# A nanobody against a cyanobacterial protein phosphatase

The surface this nanobody covers on its target, a protein phosphatase from Cyanophyceae, is made mostly of helices, a short loop between two of them, and the C-terminal tail. CDR1 lies against one helix, CDR2 against another, and CDR3 reaches toward the tail, with all three meeting at the short loop.

Target: MLKHIQAVFRPSHSSKRTDRQGAIASLALDWILPQQLAVGPLPNPQNYSSLHQAGIQSVVSLCAPSEGIIPADIPQQFDHARFILPDSSYIFGLDPRQLRHIVHHIHTRIQRGQAVYVHCLAGVERSPTVCASYLCLHQGLDLWEAVAVVTRQHPIAMLTESQFRAIRTLMHNELASPSVSPSL

Starting nanobody: EVQLQASGGGFVQPGGSLRLSCAASGYTISTSAMGWFRQAPGKEREFVSAIRNLFGVETYYADSVKGRFTISRDNSKNTVYLQMNSLRAEDTATYYCAPVRLGNRGGFVGNSDYWGQGTQVTVSS

Here is the predicted structure of the unmutated complex.
């Protein structure tokens, strides 16, 4: 299953940081949806100002505070929310209901015209999983299309099998919700 | 409160044209894939067309309407359109708009929370 996601190319835009000190400006952000949804690692004192410069208005943290300290200015300057998700070493799988909740939180901010930055510690698993879920639920992509987009825009992304399963379950539960006659 | 108001239906002769509109309030259509569905009496609701703008405008059509119908949207008016040409008797149905996603078995499905009353299209000589 996971081996089929490796066909994704590098992002079409450069992710290289070319400025000396300031080379790490907005180039630290990988945009999954331009001006709407960006993904990456834990912000630090060296780069969090680039979030504001890039137009980010909302920050979603997926890691526990014990995994790493974010700059105190993040909760003060941004619409900040934290939803602690298990990392890949945790023996219990990702809860699709929590995944749905996080995606809903993101969507309401994007609906208000806010650009959202979603991060975990390294930006490799948890935040890419949330972004792929968002693409499935709101951009009409299937799971493989969504992962391909995320990996193209954010090449270090590497979802685990349990994370794929959680997204698949999320999509299935959406179809099982009370609704007016959805298509087959 | 989210409202997706479909309008522009009516009576038309076979071969005629109609343009449907779906004006959204409380929901910004530019952030989502949007679609049209239709339901004839006694039938299940079926997919007609979808539009998304992820990496350029992408449009999708059911085989039964491909080449005759054109979906579009105007983000400044927060409105989705369905231009229906060369109408046939089998196009008679109530038409609905909604945000869409892909279902488990492929194909676009609508979000049930956003179905409005729809607009009636009747194609009859």

Every structure and outcome here is a computed view of the interface, and none comes from the bench. Numbering runs sequentially along each chain rather than by an antibody scheme. Each round is built on and compared with the current lead, the best design up to that point.

## The rim of CDR3

Round 1 is R105S, and predicted affinity goes up. The binder's arginine only grazes target L184, and the serine makes no lasting contact. Binder R52 also loses a hydrogen bond to the backbone of target Q139, so the contacts don't explain the gain. R105S is carried forward.

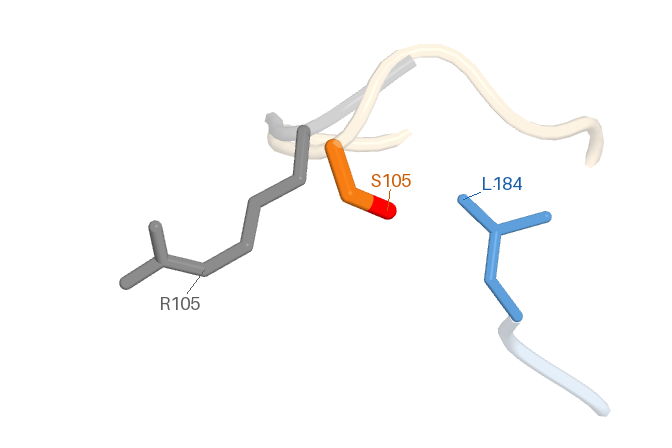
R105S near target L184, with the old side chain in gray, the new one in orange and the target in blue. In every panel, a dashed line is a polar contact in that particular model; only those that persist from model to model count as bonds in the text.

## CDR1 and CDR2 around the short loop

Round 2 puts T31Q into the current lead, and the substitution roughly preserves modelled binding. Like threonine, glutamine rests against target I110 and hydrogen-bonds to target Q111 and, through its own backbone, Q139. It adds a bond to the I110 backbone, but the pose shifts and binder T28, A33 and R52 give up contacts. The changes plausibly cancel, and T31 stays.

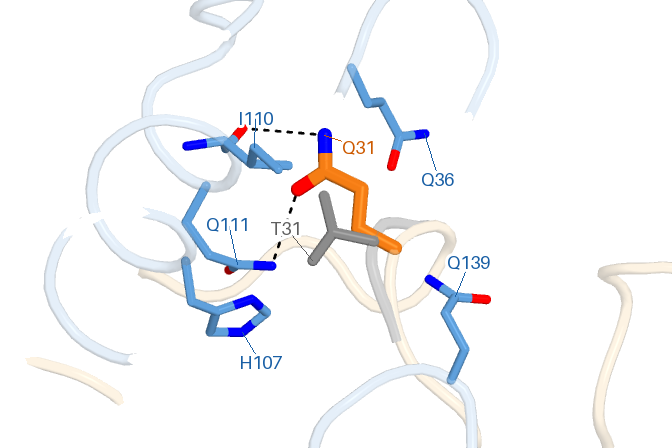
T31Q with target Q36, H107, I110, Q111 and Q139.

In round 3, the predicted outcome of S32Q is a large loss of engagement. The binder's serine lightly touches target H107, Q111, H138 and Q139, while the glutamine variant cannot be placed with confidence. I suspect there is too little room for a longer side chain.

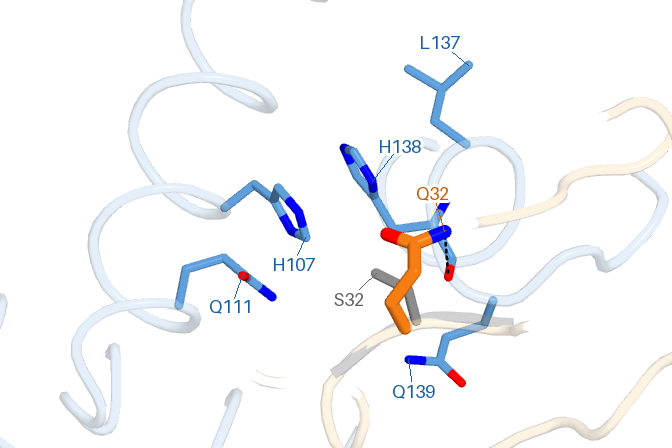
S32Q with target H107, Q111, L137, H138 and Q139.

Computed binding by the R52W variant, in round 4, trails the current lead badly. Binder R52 forms a salt bridge with target E145, lies against L141 and hydrogen-bonds to the G140 backbone. With tryptophan, no reliable pose emerges. A rigid, neutral ring probably cannot replace a flexible chain with a charged tip.

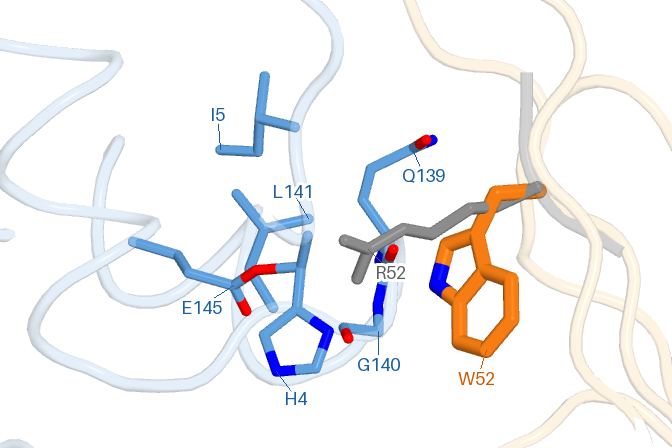
R52W laid onto the earlier design's pose, with target Q139, G140, L141 and E145.

## The helices flanking the short loop

The way I see round 5, R101F is a gain for predicted binding. The binder's arginine lies across target L137, M171, E174 and L175 and hydrogen-bonds to the M171 backbone. Phenylalanine gives up that bond but covers the same residues plus V180, and a ring likely suits this mostly hydrophobic patch. Binder S112 also gains hydrogen bonds to the backbone of target S179, while binder N111 loses its bond to target L137. F101 joins the current lead.

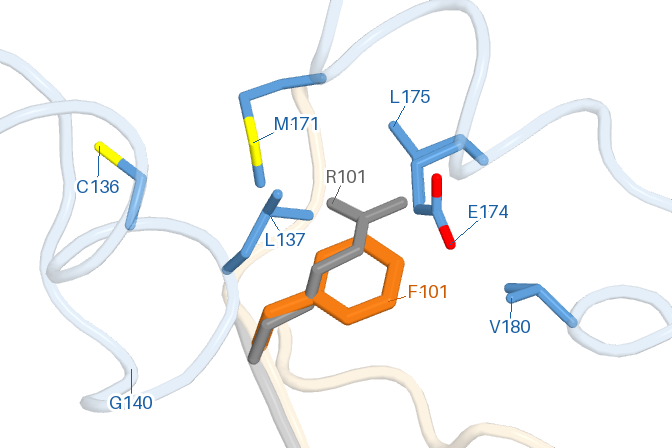
R101F with target L137, M171, E174, L175 and V180.

Round 6 is R52I, and expected affinity drops steeply. The arginine's hold on target G140, L141 and E145 gives way to a complex with no dependable pose. Since a smaller hydrophobic residue fails as tryptophan does, the missing charge and hydrogen bonding look a better explanation than bulk alone.

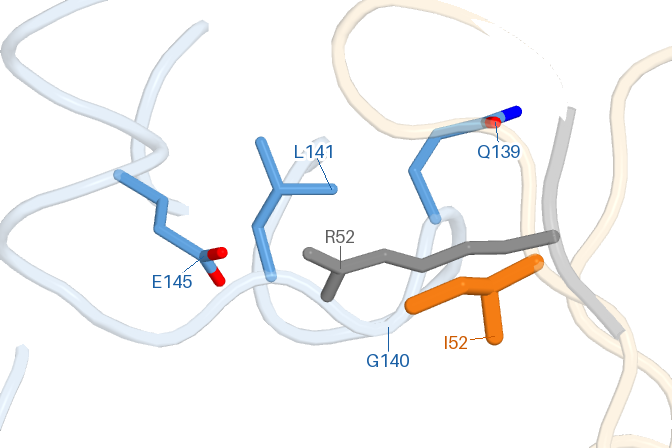
R52I laid onto the earlier design's pose, with target Q139, G140, L141 and E145.

## Across the CDRs

Engineered together into the current lead in round 7, L54F, V100K and D113N greatly loosen predicted binding. Binder F54 adds target L33 to the leucine's contacts with L141 and V149. K100 forms a salt bridge with target E174, whereas valine only brushes L137 and G140, and N113 exchanges packing against target S179 for a bond to its backbone. However, the pose shifts: binder Y27 loses target H107, F55 loses V149 and F101 loses M171. Attractive local contacts may come at the expense of the overall fit, though no single substitution can be blamed.

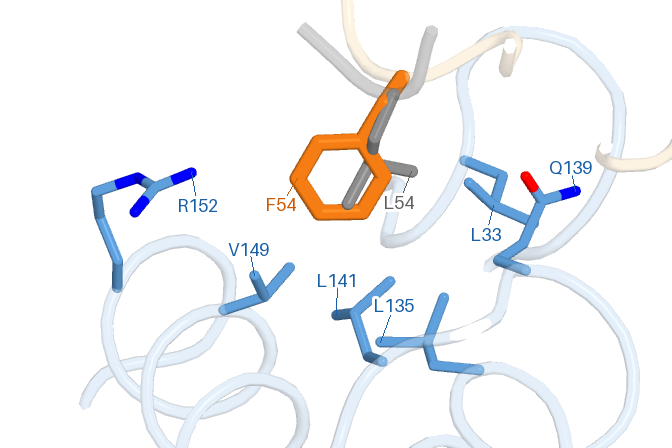
L54F with target L33, L135, Q139, L141, V149 and R152.

For S32Q, N104H and N111I in round 8, the computed outcome is a large loss. In the current lead, binder N104 leans on target L175, while S32 and N111 make only glancing contacts. The variant has no trustworthy placement. S32Q is damaging enough alone to account for this, so we learn little about its companions.

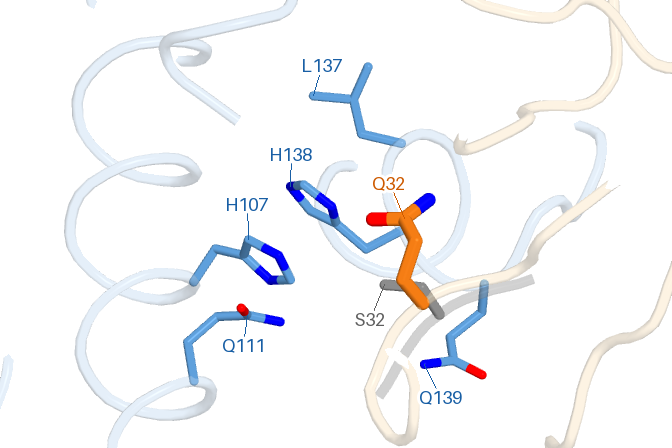
S32Q with target H107, Q111, L137, H138 and Q139.

## CDR3 against the C-terminal helix and tail

In round 9, modelled binding by the F101K variant falls far short of the current lead. Where the ring covers the patch from target L137 to V180, lysine merely skims L137, G140 and E174. Binder L102 also comes off target G140 and L141, and R52 loses its salt bridge, which suggests that the ring helps seat other parts of the binder.

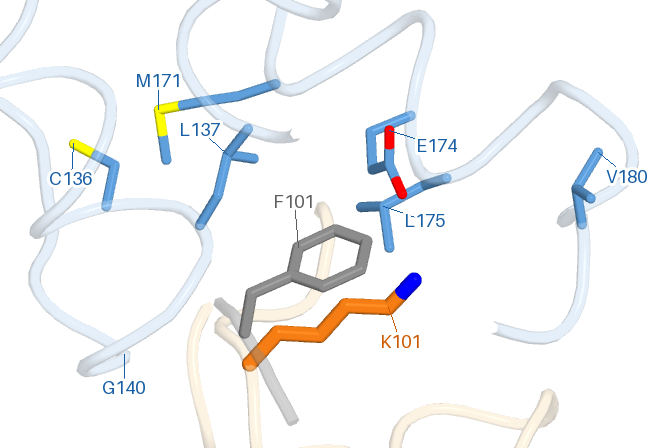
F101K with target L137, G140, M171, E174, L175 and V180.

I read F101Q, in round 10, as a heavy loss for predicted binding. Of the ring's partners, glutamine keeps only target L175, and binder Y27, L102 and V109 shed contacts too. A smaller, polar side chain seems unable to cover this patch.

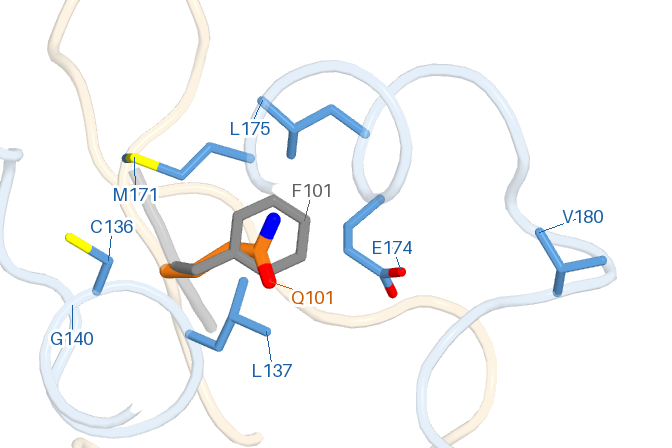
F101Q with target L137, M171, E174, L175 and V180.

Round 11 is S112V, and computed affinity goes down. Valine keeps the backbone-to-backbone bond with target S179 and rests against S179, V180 and S181, but it lacks the hydroxyl that serine offers to the S179 backbone. Binder R52 also slips off target L141. Extra packing along the tail apparently does not repay these losses.

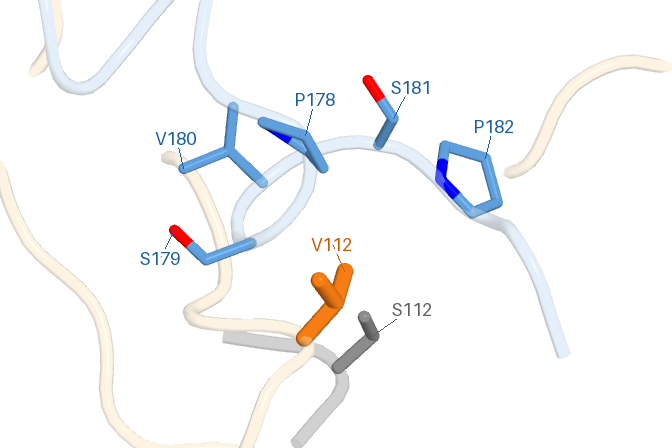
S112V with target P178, S179, V180, S181 and P182.

Introduced into the current lead in round 12, F101P sharply weakens expected binding. All the ring's packing disappears, leaving a backbone hydrogen bond with target L137. Binder L102 moves from target G140, L141 and D142 to M171. Proline's short reach and constrained backbone probably both contribute.

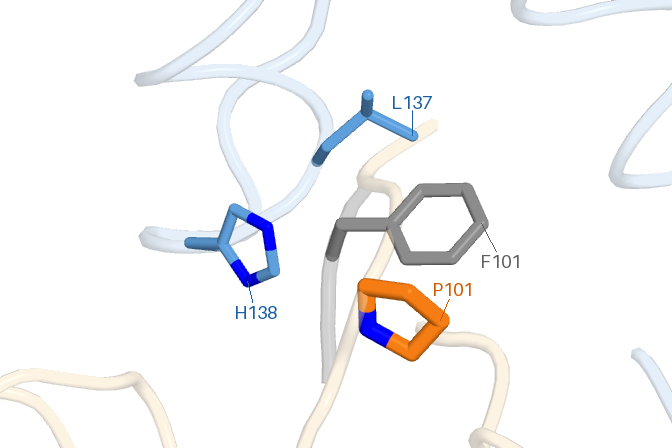
F101P with target L137 and H138, the old binder laid onto the new pose.

## The outer edges of the site

In round 13, the predicted result of Y27F is a loss of engagement. The ring still sits against target Q111, but the hydrogen bond to target H107 is gone. These side chains differ only by a hydroxyl, so this is fairly clean evidence that the bond matters in the model.

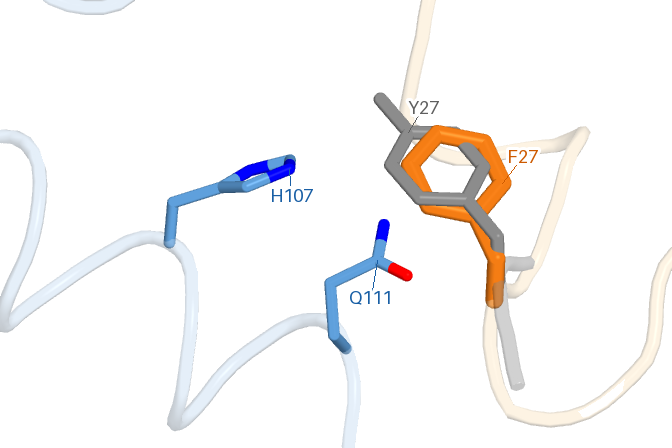
Y27F with target H107 and Q111.

With L54I, N111D and D113S in round 14, computed binding surpasses that of the current lead. Binder I54 keeps target L141 but lets go of V149. Binder D111 hydrogen-bonds to target S179, which asparagine only brushes, while S113 eases away from that same residue. A carboxylate is a good acceptor for a serine hydroxyl and may help, but the substitutions are not tested separately. All three are carried forward.

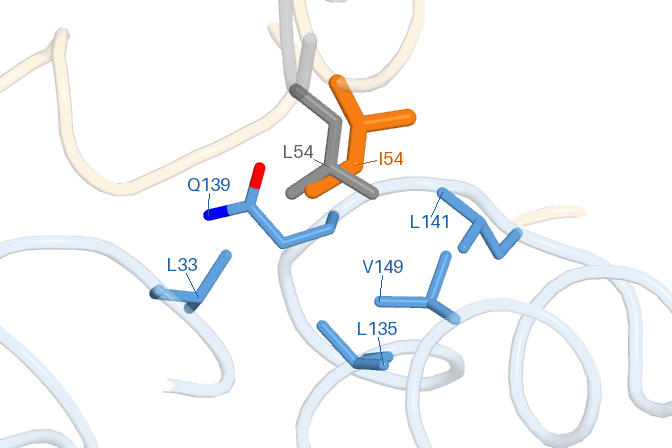
L54I with target L33, L135, Q139, L141 and V149.

To my eye, round 15's Y27K, T28K and N104S are a major loss for modelled binding. Beforehand, binder Y27 and T28 hydrogen-bond to target H107 and Q111 respectively, and N104 touches target L175. Afterward, the pose is too uncertain to read. Losing the tyrosine probably contributes, and adjacent lysines may fit poorly, but the effects can't be separated.

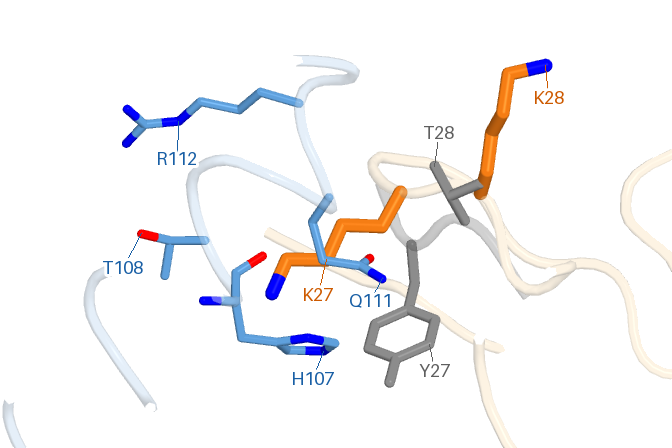
Y27K and T28K laid onto the earlier design's pose, with target H107, T108, Q111 and R112.

Round 16 combines T31I, F55N and G110Q, and predicted affinity is far lower. Binder I31 packs more widely than threonine but cannot make its side-chain hydrogen bond to target Q111, and T28 loses its bond to that residue's backbone. N55 only grazes target V149 and R152, whereas phenylalanine lies against E145 and V149. Binder Q110 loses even glycine's faint touch on the tail. Lost polar contacts and lost aromatic packing are both plausible causes.

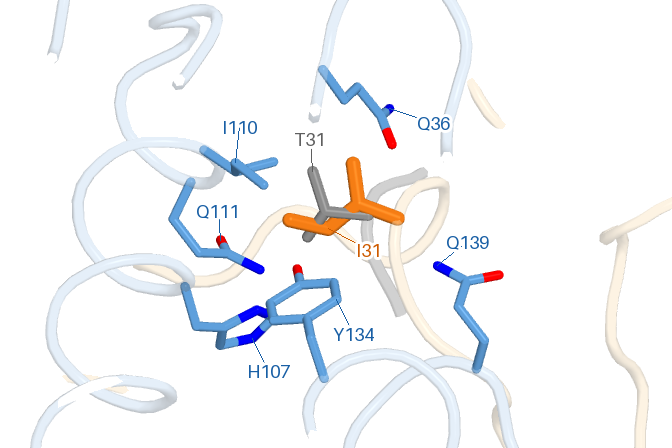
T31I with target Q36, H107, I110, Q111, Y134 and Q139.

## The helix contacts of CDR3 and CDR1

Built into the current lead in round 17, the reversion F101R loosens computed binding. Arginine keeps target L137, bonds to the M171 backbone and forms a salt bridge with E174, while binder N104 gains a bond to target H172. Yet the ring's packing against M171, E174, L175 and V180 is lost. As in round 5, covering this patch appears to be worth more than polar bonds around it.

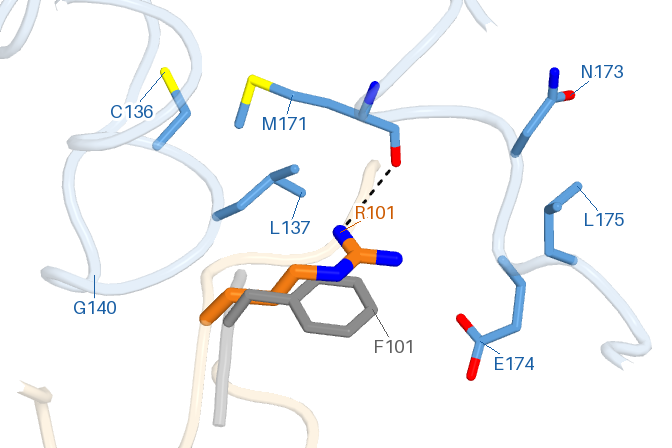
F101R with target L137, M171, E174 and L175.

In round 18, the expected outcome of T28V is essentially no change in engagement. Valine keeps the hydrogen bond from its own backbone to target Q111 and loses threonine's bond to the Q111 backbone. Binder R45 also leaves target P182. The similar shape may be enough here, but with no gain, T28 stays.

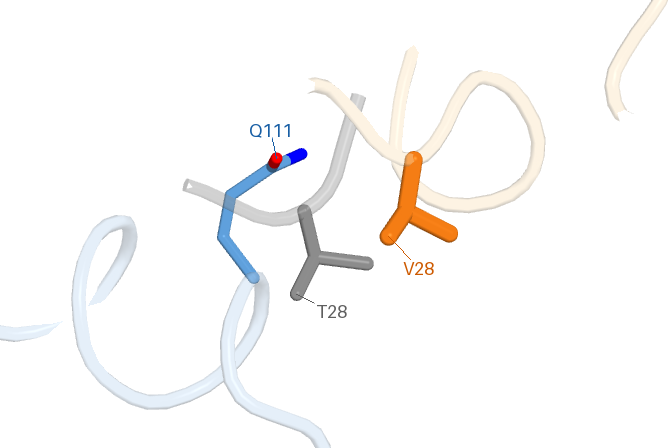
T28V with target Q111.

## The whole interface

The best design is the one from round 14. It carries L54I, R101F, R105S, N111D and D113S, has a confidently modelled interface, and is predicted to bind far better than the starting nanobody.

Final nanobody: EVQLQASGGGFVQPGGSLRLSCAASGYTISTSAMGWFRQAPGKEREFVSAIRNIFGVETYYADSVKGRFTISRDNSKNTVYLQMNSLRAEDTATYYCAPVFLGNSGGFVGDSSYWGQGTQVTVSS

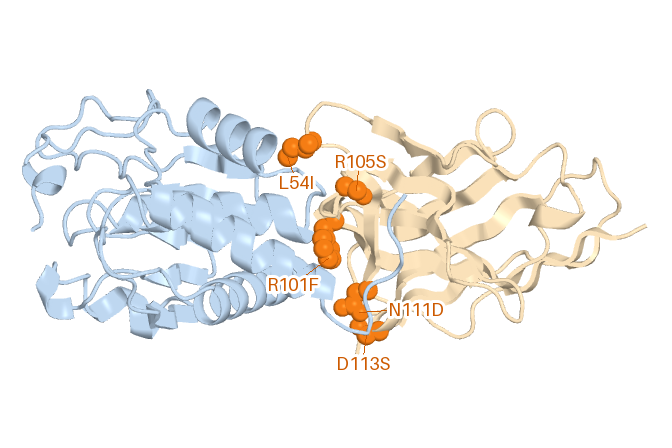
The final complex, with the target in pale blue, the binder in pale orange and the side chains that differ from the start as orange spheres.

The predictions favor a binder that covers the hydrophobic patch of target L137, M171, L175 and V180 while keeping specific polar contacts elsewhere. At binder position 101, phenylalanine is the best residue tried, arginine is weaker, and lysine, glutamine and proline are much weaker. Position 52 favors arginine, which reaches both target E145 and the backbone of the short loop.

In CDR1, the model prefers tyrosine at 27, for its hydroxyl, and the small serine at 32. Position 31 accepts threonine or glutamine, both able to bond to target Q111, and position 28 tolerates valine. Along the tail, serine at 112 is favored for its bond to the target S179 backbone, and at the rim serine does better than arginine at 105. I54, D111 and S113 are supported only as a set, while binder F55 and L102 supply packing that is never tested in isolation.

The predictions argue against hydrophobic replacements for R52, a longer side chain at 32, and removing the hydroxyls at 27 and 112. They also warn against judging a substitution by its new contacts alone, since these can arrive alongside losses elsewhere in the interface.